User: The target is the methicillin resistance regulatory protein MecI from Planctomycetota: MPPRPGLSKAELEIARIVWGLKSATVRQVHDALPVGRDVDFTTVQTYLKRLEEKGYLKVRLENRTRIYAPRVKPRTVIRETVDDLVERLFGGDAMPLMQHLVEEKEFTTADIEQLRSLLNRLEGDSDV

The starting minibinder has 63 residues: SLPEIQEQFEQLLMLLMDYARQEGDEELFRMAESALKAVEREGIRSPRAVVLFLSALSYFESQ

Backbone model:
Amino acid sequence: MPPRPGLSKAELEIARIVWGLKSATVRQVHDALPVGRDVDFTTVQTYLKRLEEKGYLKVRLENRTRIYAPRVKPRTVIRETVDDLVERLFGGDAMPLMQHLVEEKEFTTADIEQLRSLLNRLEGDSDV
Amino acid sequence: SLPEIQEQFEQLLMLLMDYARQEGDEELFRMAESALKAVEREGIRSPRAVVLFLSALSYFESQ
Repeated sequence: MPPRPGLSKAELEIARIVWGLKSATVRQVHDALPVGRDVDFTTVQTYLKRLEEKGYLKVRLENRTRIYAPRVKPRTVIRETVDDLVERLFGGDAMPLMQHLVEEKEFTTADIEQLRSLLNRLEGDSDV
Repeated sequence: SLPEIQEQFEQLLMLLMDYARQEGDEELFRMAESALKAVEREGIRSPRAVVLFLSALSYFESQ
């Protein structure tokens, strides 16, 4: 199955609103933006269209108005976002370590030092 | 870049908080919120912040 393109910060913000609302018009999404978030109606419209094109949302017409809704379950999006983040941070080589640490309830001093070492290695690529 | 990576940690934690609120999972919400505060204050270079982040993910995966 081809992977979905990743989400930008702005796209994720809009997607989170739709997931919270369950289904929404462009106006409803625009009205739900946090106070002080200065995004105009047309920009919201563009992001919703991009999210639909990327496979995150679906759209239908209801009374001649576009209604956007999640195409994928939020849990699936969270898992895919985690996978993408791990791939970009570690190039996939740290996946066994990440899986191990996710499965453990208690971290040892050694686990913490391993994390510090990995983060220091990634810090060498300062403008990733 | 490191600032971009930190933003993605923050966005993922906010997504977990939204999910936890929708599911009524008070524990996941608390864990994700604590991790977010740690990431915001200490950055992703902080092993504590990363441990909190991974703990929230581990809890999420166990559900």

Where do they meet?

Reply: The site is largely helical. Binder helix 1 lies along the target's nonpolar Trp19, Ile78, Val82, Leu85 and Leu89, bordered by Lys9, Arg16 and Arg88. Binder helix 3 reaches target Phe107, Leu115, Arg75 and Ile78. All structures and binding outcomes here are computed predictions, not assay measurements.

User: What do p.Leu54Val and p.Glu61Gln do in helix 3?

Reply: The predicted effect is neutral. Val54 keeps the contact with target Leu115 and adds Leu118, while Gln61 gives up a salt bridge to target Arg79. New salt bridges elsewhere may compensate. The start remains the working design.

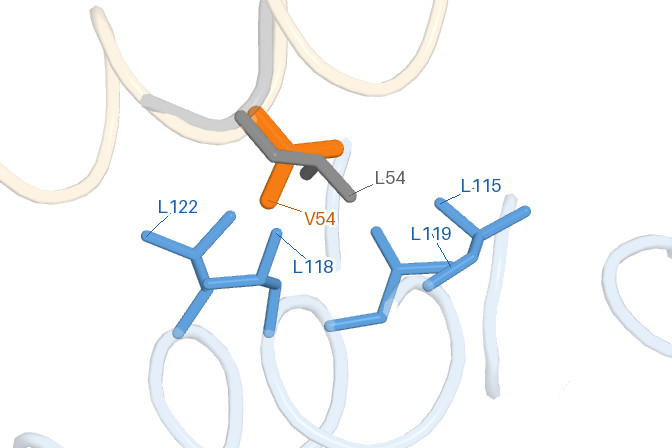
p.Leu54Val, with the old binder overlaid on the new pose, the old side chain gray, the new orange, and target Leu115 and Leu118 blue. Throughout, dashed lines are the polar contacts of just the one model drawn; a bond that most other predictions lack is treated as absent in the text.

User: And p.Phe60His with p.Gln63Met?

Reply: This design ranks lower, and cannot be placed reliably on the target. Phe60 in helix 3 rests against target Arg75 and Ile78, whereas terminal Gln63 only grazes Arg75, so the more polar ring at 60 is the likelier cause.

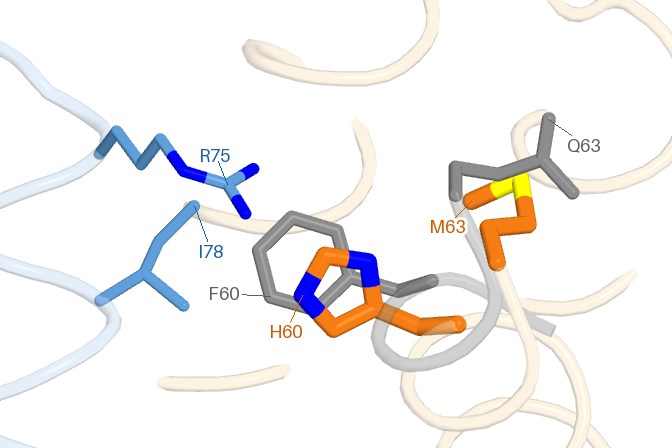
p.Phe60His and p.Gln63Met beside target Arg75 and Ile78.

User: What about p.Ile44Arg with p.Phe60Ser?

Reply: It is expected to be a much weaker binder, and its placement is uncertain. Loop residue Ile44 has no consistent partner in the working design, so losing the ring against target Ile78 may matter more, though neither substitution is isolated.

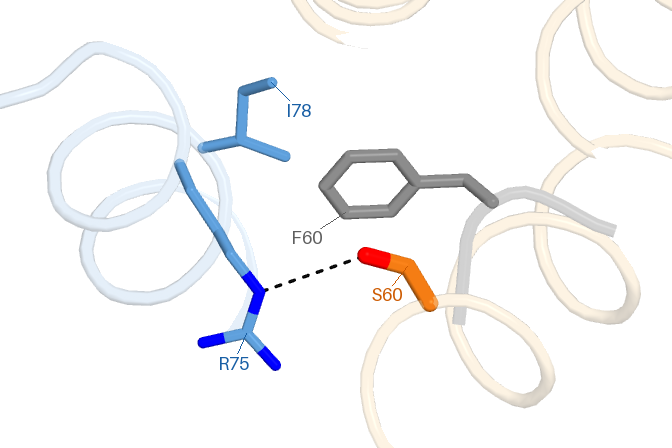
p.Phe60Ser beside target Arg75 and Ile78.

User: Suppose p.Leu54Val comes with p.Ser58Asp?

Reply: The rank is essentially unchanged. Val54 touches target Leu118 and Leu119 as well as Leu115. Unlike the unengaged serine, Asp58 pairs with target Arg121, but nearby Asp125 may repel it and offset the gain.

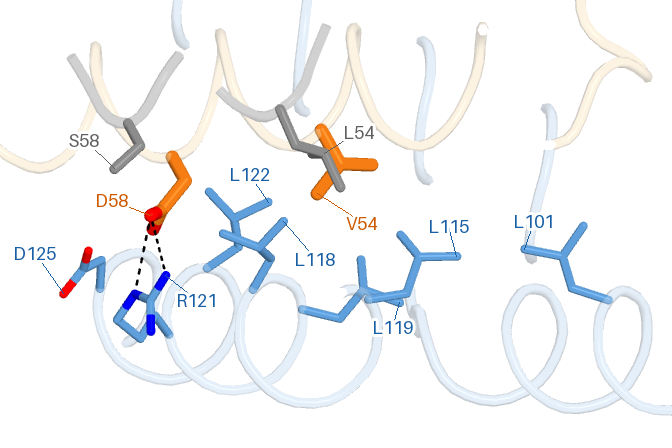
p.Leu54Val and p.Ser58Asp with target Leu115, Arg121 and Asp125.

User: How do p.Asp18Val and p.Arg45Gly fare?

Reply: They are predicted to improve binding greatly, and both enter the working design. In helix 1, Val18 trades a salt bridge with target Arg16 for packing against Arg16 and Trp19. In the loop, where Arg45 has no stable partner, the Gly45 backbone hydrogen-bonds to target His100. Nonpolar burial, glycine's backbone freedom or both could be responsible.

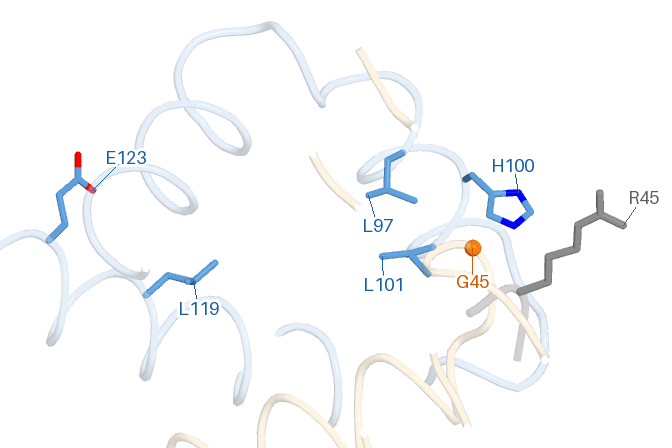
p.Arg45Gly near target Leu97, His100 and Leu101.

User: What follows from p.Glu4Ser with p.Phe60Leu?

Reply: The predicted effect is negative. Ser4 in helix 1 loses glutamate's salt bridge to target Arg88, and Leu60 only brushes target Ile78, where phenylalanine covers it and Arg75. Either smaller side chain could account for the drop.

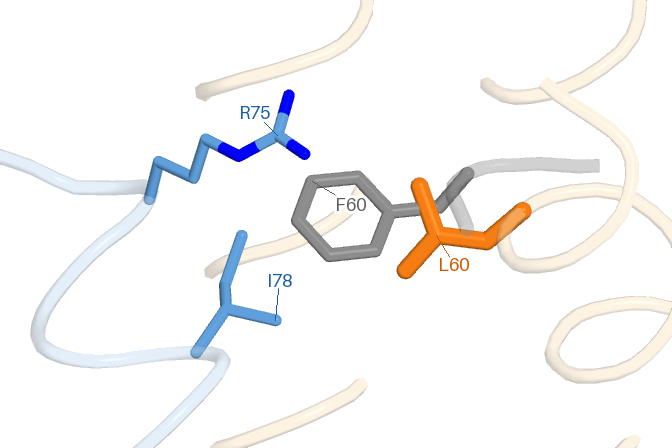
p.Phe60Leu beside target Arg75 and Ile78.

User: And p.Leu16Ala with p.Gln22Glu, in helix 1?

Reply: That design ranks far lower. Glu22 stays against target Pro74 and gains a salt bridge to target Lys22, but Ala16 largely loses leucine's contact with target Ile78. The charge pair may be poor compensation for lost nonpolar bulk.

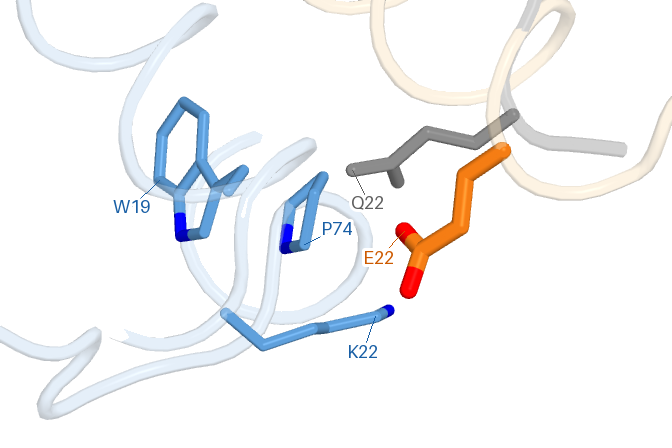
p.Gln22Glu with target Trp19, Lys22 and Pro74.

User: What about p.Ser46Tyr with p.Glu61Lys?

Reply: They are predicted to impair binding severely. Loop position 46 hardly meets the target with either residue. Lys61 replaces a salt bridge to target Arg79 with a like-charge encounter, a plausible source of the penalty.

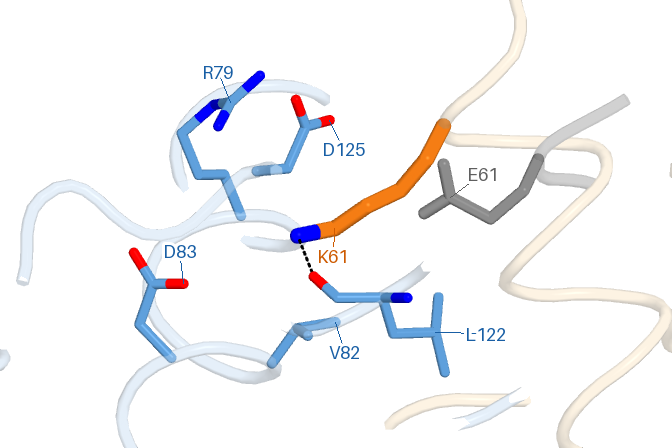
p.Glu61Lys among target Arg79, Leu122 and Asp125.

User: What does p.Leu54Gln do alone?

Reply: The predicted effect is strongly negative, and no dependable arrangement emerges. Leucine here lies against target Leu115, so a polar amide probably suits this greasy surface poorly.

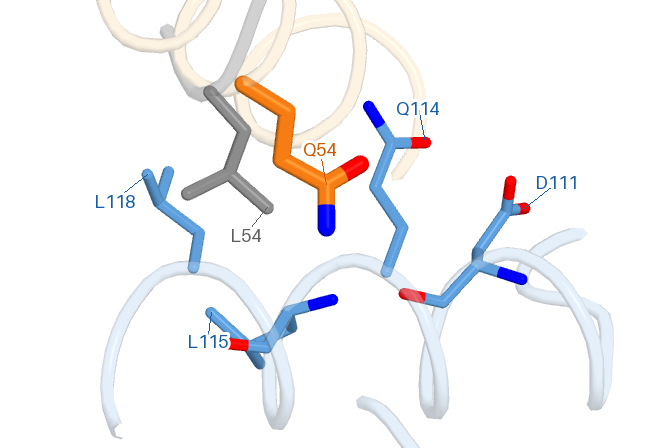
p.Leu54Gln overlaid on the earlier design's pose, near target Gln114, Leu115 and Leu118.

User: And p.Leu57Phe, further along helix 3?

Reply: It ranks lower. The side chain shifts from target Leu118 to Val82, and binder Phe53 loses contact with target Leu85. The ring may disturb the neighboring packing.

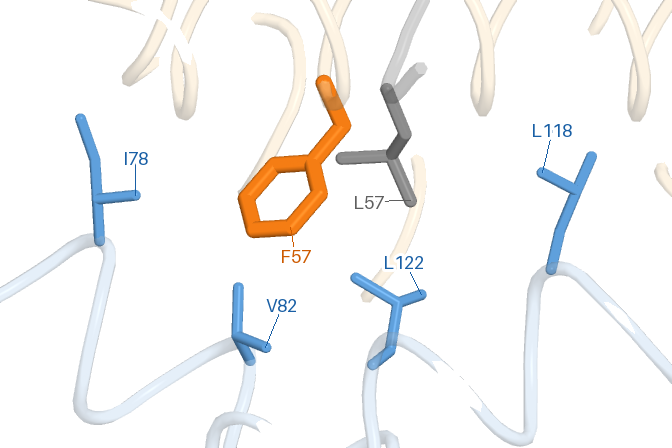
p.Leu57Phe with target Val82, Leu118 and Leu122.

User: How about p.Phe9Leu with p.Leu57Val?

Reply: This is expected to be a weaker binder. Leu9 in helix 1 still meets target Leu85, but Val57 also leaves target Leu118 for Val82. Larger and smaller replacements thus shift alike, suggesting that leucine's shape matters, although position 9 may contribute.

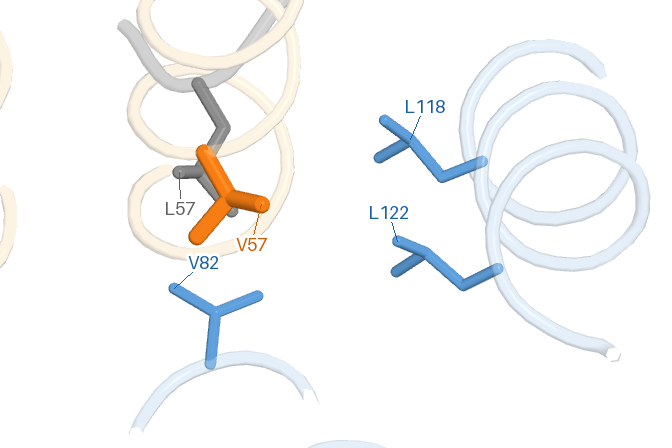
p.Leu57Val with target Val82, Leu118 and Leu122.

User: What happens with p.Leu54Ile?

Reply: It ranks higher and joins the working design. Ile54 keeps target Leu115 and adds Gln114, while binder Phe53 also reaches Leu115. Given valine's neutral results in paired substitutions, the position seems to favor branching near the backbone combined with leucine's nonpolar bulk.

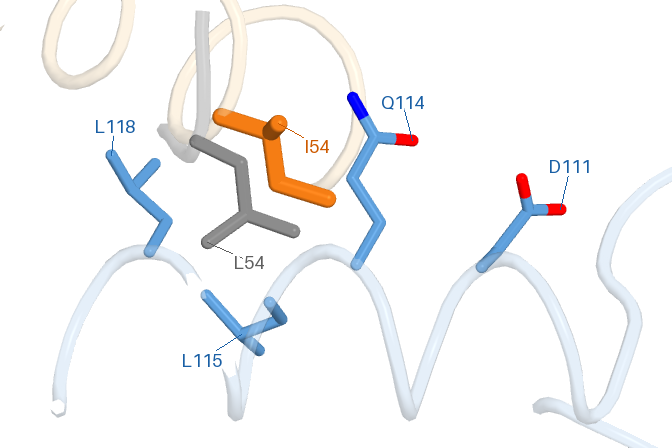
p.Leu54Ile near target Gln114, Leu115 and Leu118.

User: And p.Gln8Glu with p.Ile44Val?

Reply: The pair is predicted to impair binding. In helix 1, Glu8 turns a hydrogen bond with target Arg88 into a salt bridge, but sits near the target's acidic Asp84, and binder Glu4 loses its own bridge to Arg88. Val44 also retreats from target Leu97, which Ile44 touches in the working design. Either change could be costly.

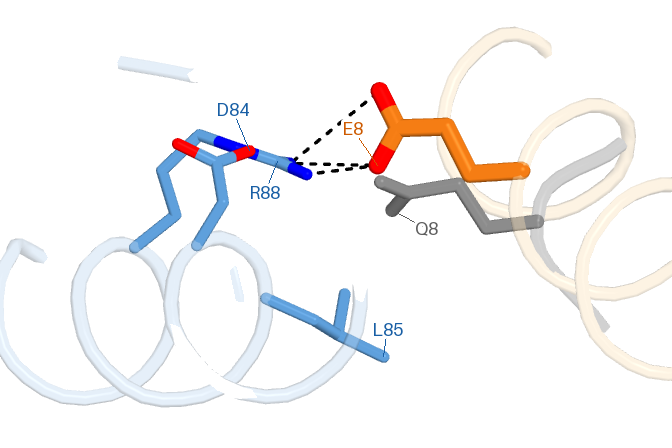
p.Gln8Glu among target Asp84, Leu85 and Arg88.

User: What about p.Ile5Lys, early in helix 1?

Reply: It ranks much lower. Isoleucine nestles among target Arg88, Leu89 and Ala94, while lysine retains only Leu89. A positive charge probably fits badly in a nonpolar patch beside an arginine.

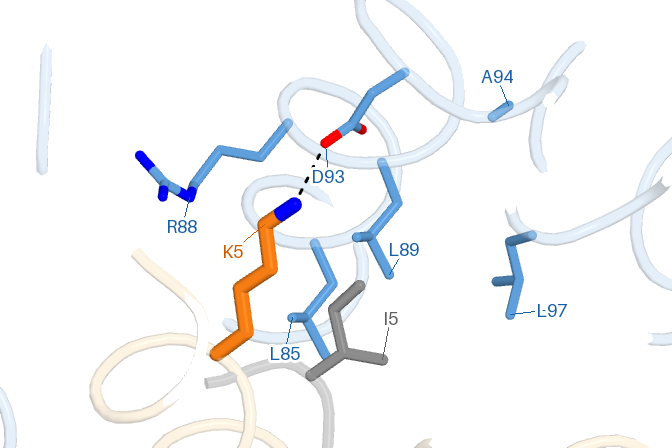
p.Ile5Lys among target Arg88, Leu89 and Ala94.

User: How do p.Gln8Met and p.Phe9Ile compare?

Reply: Predicted binding stays about level, so neither is kept. Met8 exchanges the hydrogen bond to target Arg88 for packing along Asp84, Leu85 and Arg88. Ile9 holds target Leu85 but loses Leu89. Gains and losses may cancel.

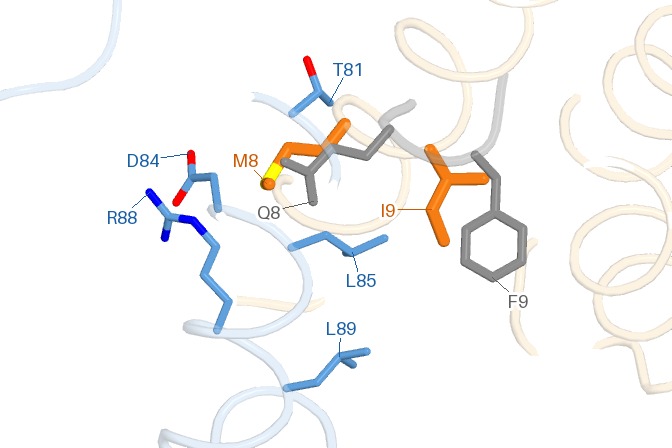
p.Gln8Met and p.Phe9Ile with target Asp84, Leu85, Arg88 and Leu89.

User: And p.Gln11Phe with p.Leu15Lys, midway along helix 1?

Reply: A far weaker binder is expected, with no trustworthy placement. Phe11 cannot make glutamine's hydrogen bond to target Thr81. Lys15 puts a charge where leucine sits among target Leu12, Trp19, Val77 and Ile78, which seems the greater liability, though the two are not separated.

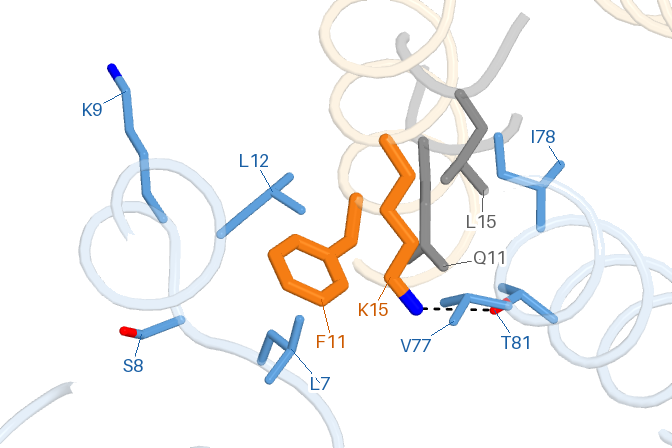
p.Leu15Lys and p.Gln11Phe with target Leu12, Val77, Ile78 and Thr81.

User: What of p.Gln11Ile with p.Val51Met?

Reply: The predicted effect is positive, and both pass into the working design. Ile11 gives up the hydrogen bond to target Thr81 and lies against Ser8, Lys9 and Leu12. In helix 3, the longer Met51 keeps target Phe107 and reaches Asp111. Broader packing at either position could explain the gain.

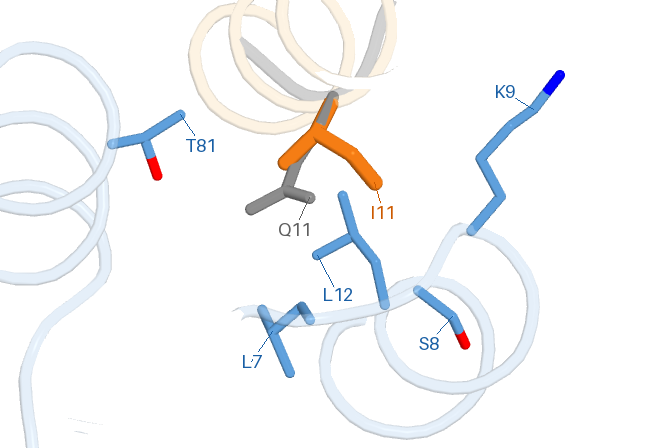
p.Gln11Ile with target Ser8, Lys9, Leu12 and Thr81.

User: And p.Leu2Pro with p.Leu12Met, in helix 1?

Reply: This design ranks lower. Pro2 loses leucine's contact with target Leu97, and Met12 keeps target Thr81 and Val82 but drops Ile78. Both thin the nonpolar interface, so either may be responsible.

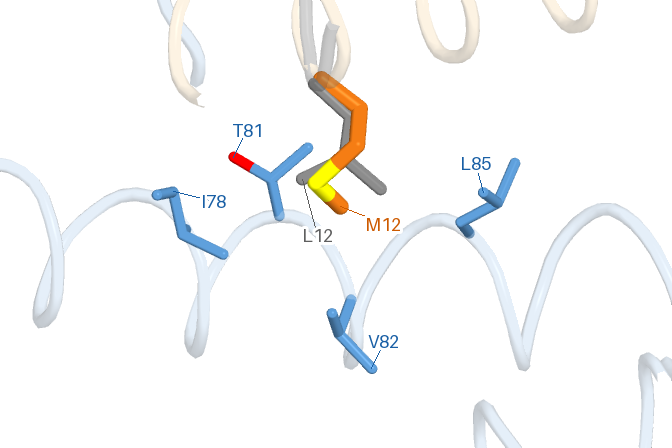
p.Leu12Met with target Ile78, Thr81 and Val82.

User: Which design ranks highest overall?

Reply: The one carrying p.Gln11Ile, p.Asp18Val, p.Arg45Gly, p.Val51Met and p.Leu54Ile. It is expected to be a much stronger binder than the start, and its interface is predicted with confidence.

Its sequence is: SLPEIQEQFEILLMLLMVYARQEGDEELFRMAESALKAVEREGIGSPRAVMLFISALSYFESQ

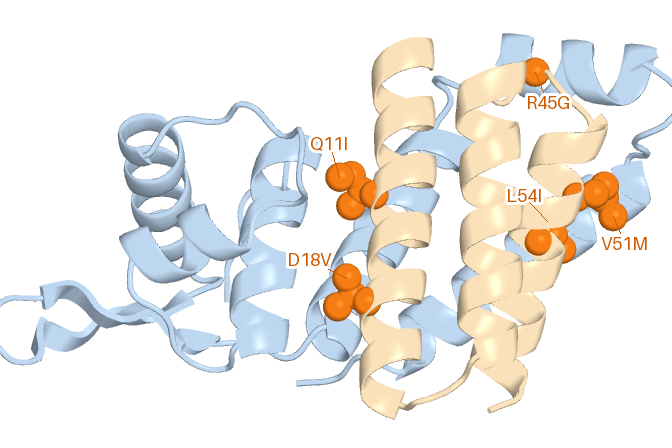
The final complex, with the target pale blue, the binder pale orange and the substituted side chains as orange spheres.

User: What does this target want from a binder?

Reply: The predictions favor a broad nonpolar face with matched charges at its rim. On helix 1, Ile5 and Phe9 cover the target's Leu85 to Ala94 stretch, Leu12 and Leu15 meet target Ile78, and Ile11 and Val18 extend the packing toward target Lys9 and Trp19. On helix 3, they favor isoleucine at 54 against target Leu115, leucine at 57 against Leu118 and phenylalanine at 60 against Arg75 and Ile78. Binder Gly45 and Met51 also fit, though, like Ile11 and Val18, they are supported only in pairs. At the rim, binder glutamates pair with target Lys9, Arg88 and Arg121.

The predictions argue against polar or charged residues at binder positions 5 and 54, and probably 15. Designs that shrink Leu16 or Phe60, reshape Leu57 or reverse the charge at 61 also rank lower, and an added salt bridge is no guarantee of gain, especially beside a like charge.